Biochemist: The target is a putative bacterial 3-methyladenine DNA glycosylase: MAAIRRTDLARSASVVAPWLLNKLLVSTVDGRTVAGRIAEVEAYEQDDPASHTFGGRTARNEVMFGRAGHLYVYLSYGIHFCANVVTGPEGSGEAVLIRSVAIESGLDDAAARRGDRPRRELSNGPGKLCQAFGVGLPHDGADLLAGGPVRLLDDGVAPPPHPLVGPRIGISKGVDTPWRFRVPAEGPTT

The starting design is a 63-residue minibinder: MSRVNRILREGVKDALASFDKSPEEYKPEDKEEQLFRIDTLEDRYKGDPVLQKLLAELREKVQ

How does it sit?

Structural biologist: Its first helix lies against the target's Leu137, Pro138, Phe81 and Tyr77. The second reaches the target's Ile79, His80, Gln131, Arg114 and Arg117, and the third also touches Ile79. All structures and binding changes here come from computation, not measurement.

Biochemist: In the binder's first helix, Asp14 forms a salt bridge with the target's Arg60 and rests on Tyr77. Could Asp14Glu cost it some grip?

Structural biologist: No, the predicted grip stays about as before. Glutamate keeps the charge but loses the bridge and only grazes Tyr77, so that bridge may matter little. We keep the starting design.

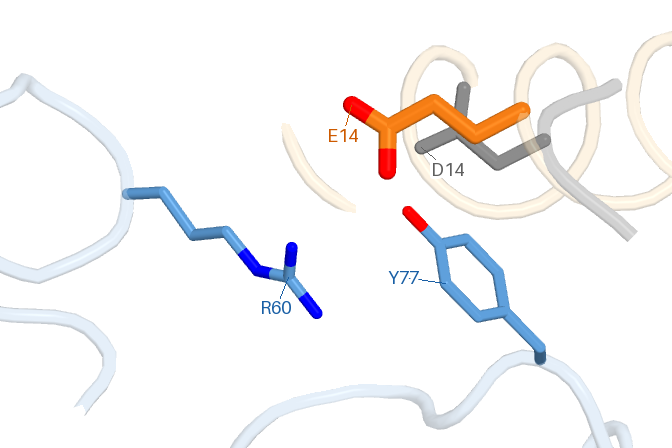
Asp14Glu beside the target's Arg60 and Tyr77, with the old side chain gray, the new one orange and target residues blue. These views use one predicted model apiece and draw its polar contacts as dashes; some don't hold up in repeat predictions, and the text doesn't count them.

Biochemist: Glu32, in the second helix, just brushes the target's Arg117. With Glu32Val, would the complex be more or less stable?

Structural biologist: About equally stable, as modelled. Valine brushes the same arginine, suggesting a peripheral position where the charge adds little. Glu32 stays.

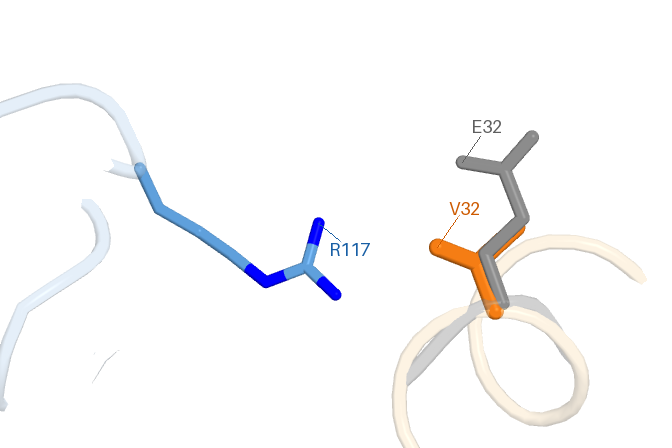
Glu32Val near the target's Arg117.

Biochemist: Arg37, on that helix, lies against the target's Ile79 and His80, hydrogen-bonding to His80 and the Gly78 backbone. How does Arg37His compare in affinity?

Structural biologist: It is predicted to far outperform the start and becomes the current lead. Histidine gives up those hydrogen bonds for one to the target's Gln131, and packs against Ile79, His80, Gly127 and Gln131. The binder's Gln34 also settles onto Ile79. A compact, largely neutral ring probably fits here better than a long cation.

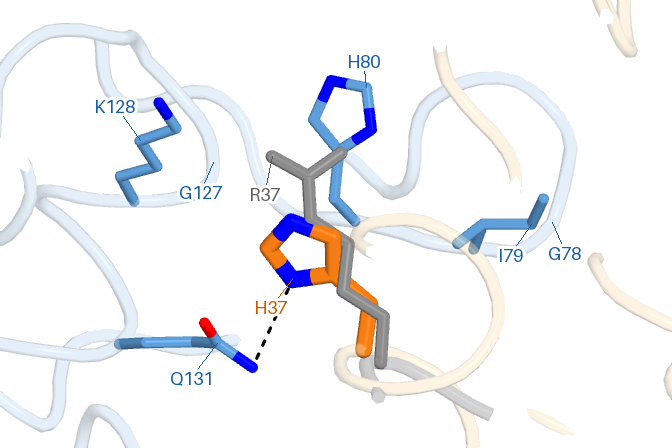
Arg37His among the target's Gly78, Ile79, His80, Gly127, Lys128 and Gln131.

Biochemist: Leu8, in the first helix, nestles against the target's Phe81 and Leu137. Could Leu8Met loosen the hold?

Structural biologist: Yes, the computed hold loosens. Methionine keeps both partners, and the binder's Glu33 gains packing on the target's Arg117, but its Val4 leaves Leu137 and its Tyr26 loses a hydrogen bond to the Tyr77 backbone. Leucine's shape may seat the helix better.

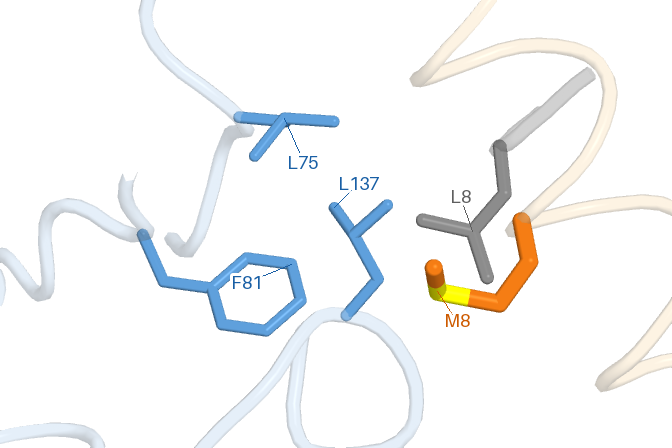
Leu8Met with the target's Leu75, Phe81 and Leu137.

Biochemist: Back to the binder's His37, with its snug packing and hydrogen bond to the target's Gln131. Would His37Lys make the complex more or less stable?

Structural biologist: Far less stable, in the prediction. No reliable bound arrangement emerges, so I cannot describe lysine's contacts. Since arginine also trails histidine, the site plausibly disfavors long, positive side chains.

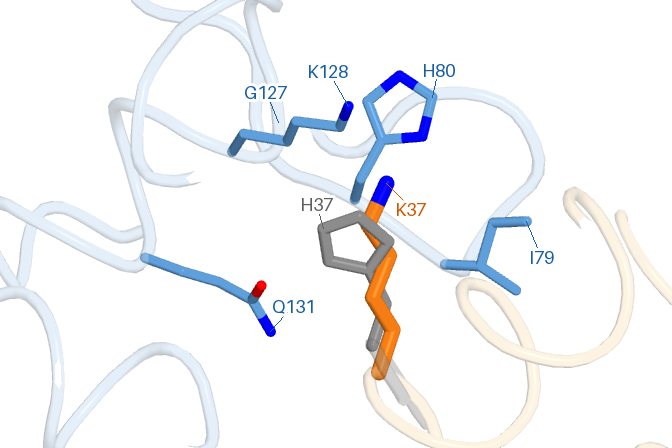
His37Lys with the target's Ile79, His80, Gly127, Lys128 and Gln131.

Biochemist: One helical turn along, the binder's Thr40 also hydrogen-bonds to the target's Gln131. How does Thr40Phe compare with the current lead?

Structural biologist: Its predicted affinity falls far short. Phenylalanine leans on Gln131 but has no hydroxyl to bond with it. The lost bond, the added bulk or both could be responsible.

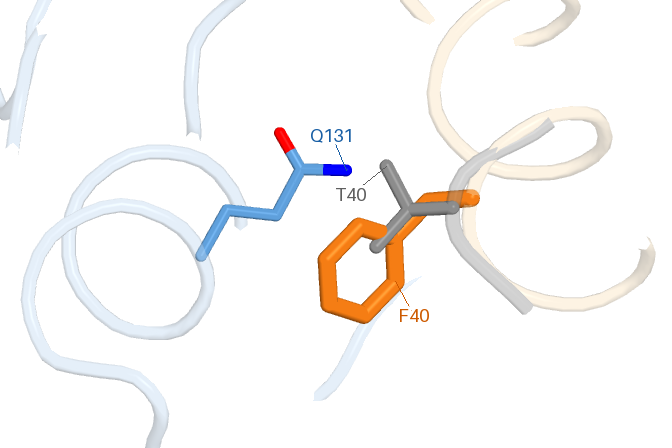
Thr40Phe beside the target's Gln131.

Biochemist: The next step returns to the binder's Leu8, against the target's Phe81 and Leu137. Could Leu8Val cost some grip?

Structural biologist: Yes, a great deal of the modelled grip. Valine loses Phe81 and only skims the target's Leu75 and Leu137, while the binder's His37 comes off Ile79. Valine seems too short, and methionine's result suggests that shape matters as well as reach.

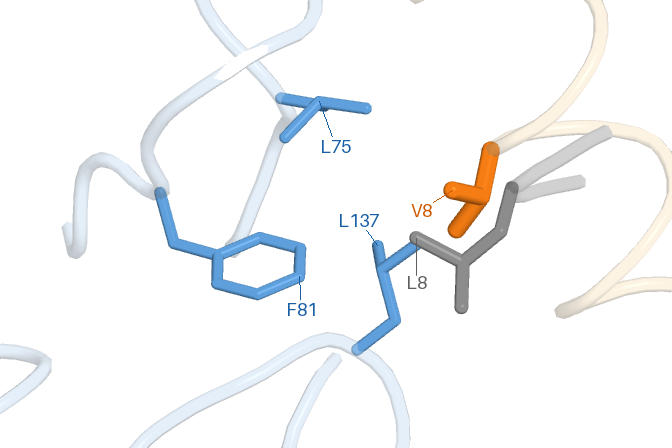
Leu8Val with the target's Leu75, Phe81 and Leu137.

Biochemist: Val12, also in the first helix, lightly touches the target's Leu75 and Gly78. Is the complex more or less stable with Val12Leu?

Structural biologist: Less stable, by the calculation. Leucine packs against Leu75, but the binder's Leu8 loses the target's Phe81. The larger side chain may buy its contact at the expense of a more useful one.

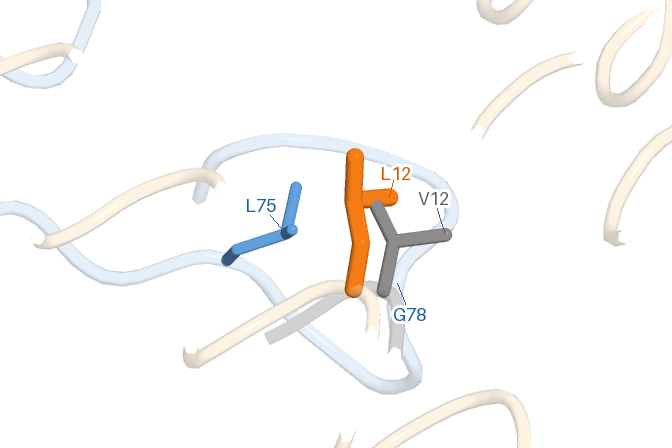
Val12Leu near the target's Leu75 and Gly78.

Biochemist: Its neighbor Gly11 makes only faint contact with the same target residues. Where does Gly11Gln stand against the current lead?

Structural biologist: Ahead in predicted affinity, so it becomes the current lead, with His37 retained. Glutamine lies against the target's Tyr74 and Leu75 and hydrogen-bonds to the Leu75 backbone. It apparently fills vacant space while offering a polar partner to the target's strand.

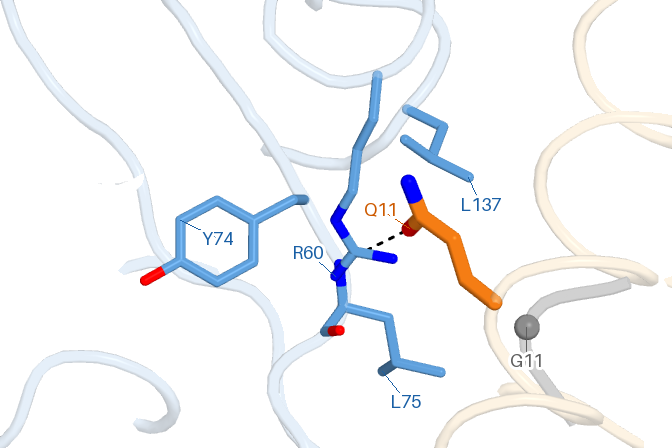
Gly11Gln with the target's Arg60, Tyr74, Leu75 and Leu137.

Biochemist: Ser22 sits in a binder loop, with no lasting contact to the target. Could Ser22His weaken the grip?

Structural biologist: No, the predicted grip tightens, and His22 joins His37 and Gln11 in the current lead. Histidine makes no steady contact either, so the interface does not explain the gain.

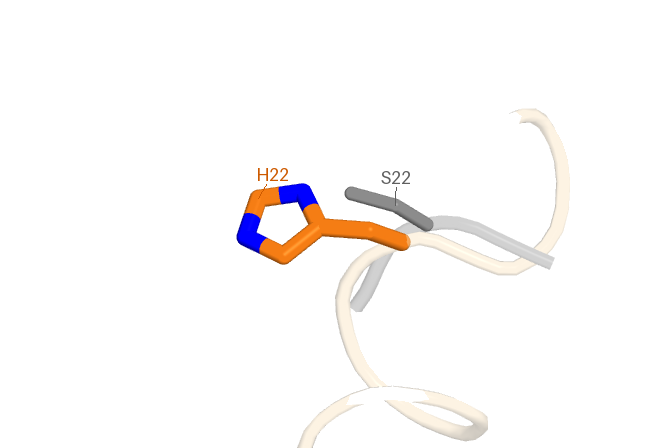
Ser22His, with no target residue close enough to be drawn.

Biochemist: Val62, in the third helix, grazes the target's Ile79. Would Val62Lys leave the complex more or less stable?

Structural biologist: Less stable, as computed. Lysine only brushes the target's Tyr77, Gly78 and Ile79. The binder's Ala15 gains contact with Tyr77, but its Gln34 loses Ile79. A charge may be unwelcome beside this largely nonpolar patch.

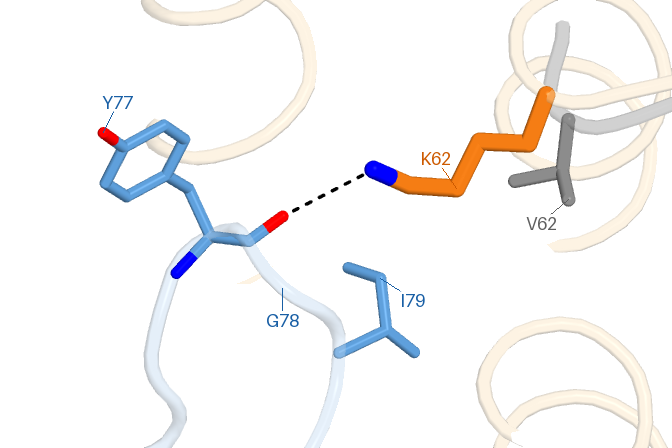
Val62Lys near the target's Tyr77, Gly78 and Ile79.

Biochemist: The binder's Gln11 covers the target's Tyr74 and Leu75 and bonds to the Leu75 backbone. How does Gln11Lys compare?

Structural biologist: It falls far below the current lead in expected affinity. Lysine still touches Leu75 but loses Tyr74 and the hydrogen bond, and the binder's Asp14 parts from the target's Arg60. Filling the space seems insufficient: the amide probably matters, and Arg60 may repel a positive charge.

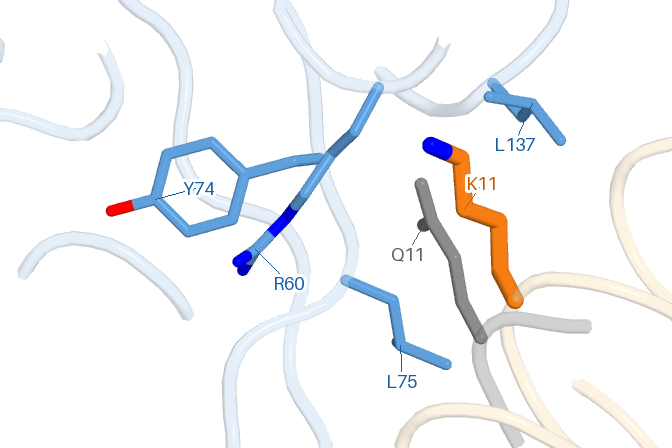
Gln11Lys with the target's Arg60, Tyr74, Leu75 and Leu137.

Biochemist: Phe36, in the second helix, lies across the target's Arg114, Gly115, Arg117 and Gln131. Could Phe36Ile cost some hold?

Structural biologist: Yes, the modelled hold slackens. Isoleucine loses Gly115 and only skims the others. A broad aromatic face likely suits this surface, since it can lie along arginine side chains and attract their charge.

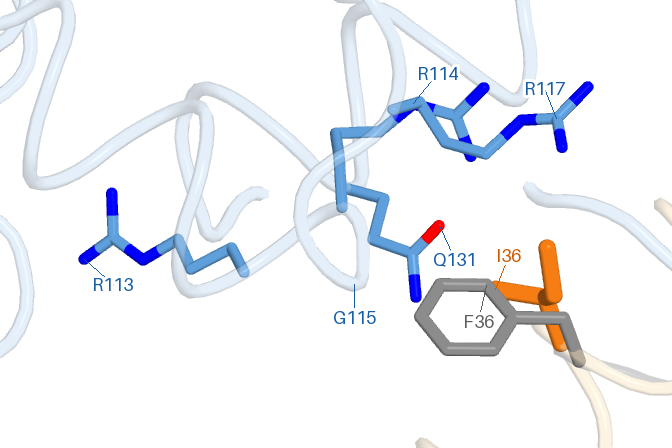
Phe36Ile with the target's Arg113, Arg114, Gly115, Arg117 and Gln131.

Biochemist: In the current lead, Asp14 contacts just the target's Arg60, through a salt bridge. Is the complex more or less stable with Asp14Glu in this setting?

Structural biologist: About equally stable, the prediction says. This time glutamate keeps the bridge. Either acid seems acceptable, and Asp14 stays.

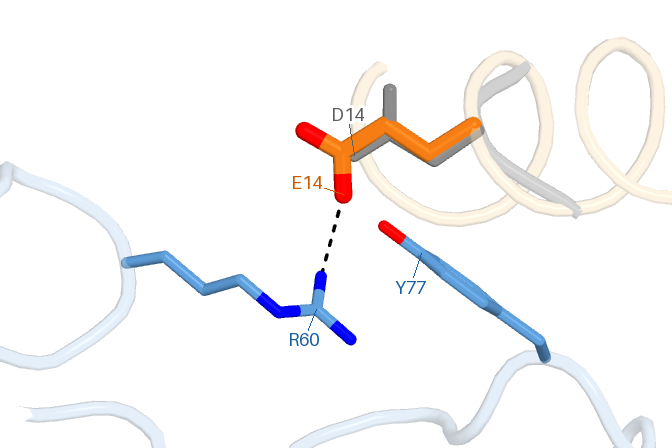
Asp14Glu in the current lead, beside the target's Arg60 and Tyr77.

Biochemist: Leu41, in the second helix, now rests on the target's Phe81. How does Leu41Tyr compare in affinity?

Structural biologist: It closely matches the current lead in the calculation. Tyrosine keeps Phe81 and adds the target's Leu75, while the binder's His37 loses Ile79. The changes may cancel, and Leu41 stays.

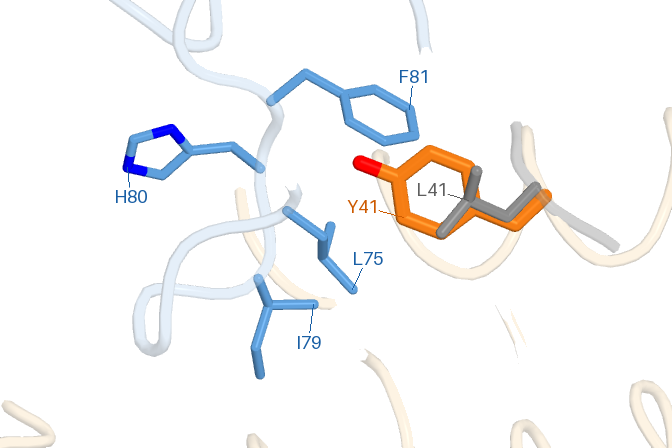
Leu41Tyr among the target's Leu75, Ile79, His80 and Phe81.

Biochemist: The binder's loop residue Tyr26 packs against the target's Tyr77 and hydrogen-bonds to its backbone. Could Tyr26Trp cost some grip?

Structural biologist: Yes, the predicted grip loosens. Tryptophan touches Tyr77 and Ile79 but loses the hydrogen bond. The binder's Ala15, Leu41 and Leu58 gain contacts with the target's Tyr77, Leu75 and Gly78, respectively, while its Gln11 leaves Tyr74 and its Ser18 leaves Tyr77. The new packing apparently cannot repay those losses.

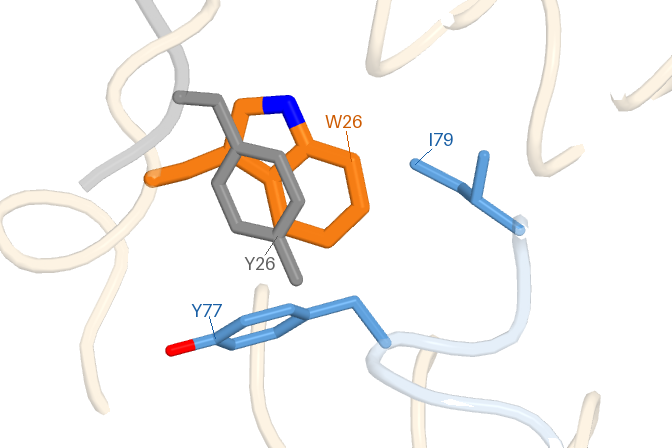
Tyr26Trp beside the target's Tyr77 and Ile79.

Biochemist: Which design is best overall?

Structural biologist: The one carrying Gly11Gln + Ser22His + Arg37His, predicted to bind far better than the start, with a confidently modelled interface: MSRVNRILREQVKDALASFDKHPEEYKPEDKEEQLFHIDTLEDRYKGDPVLQKLLAELREKVQ

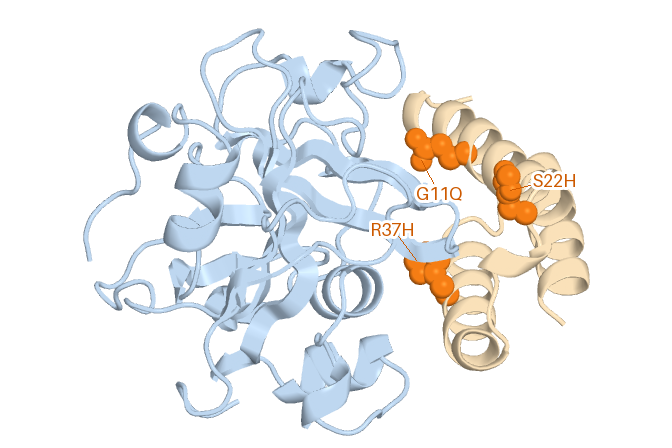
The final complex, target pale blue and binder pale orange, with side chains that differ from the start as orange spheres.

Biochemist: So what does this target want from a binder?

Structural biologist: The predictions favor fitted packing alongside well-placed hydrogen bonds. On the binder, that means histidine at 37 and threonine at 40 for the target's Gln131, glutamine at 11 for the Leu75 backbone, and tyrosine at 26 for Tyr77. They favor leucine at 8 against the target's Phe81 and Leu137, and phenylalanine at 36 across Arg114 and Arg117. Histidine at 22 helps for unexplained reasons, while binder positions 14, 32 and 41 tolerate the swaps tried.

The binder's Glu33 also pairs with the target's Arg114 and Arg117, and its Arg44 with Asp30, though no step tests these. The predictions argue against lysine at binder positions 11, 37 and 62, larger side chains at 12, 26 and 40, and trading Leu8 or Phe36 for other nonpolar shapes that fit less well.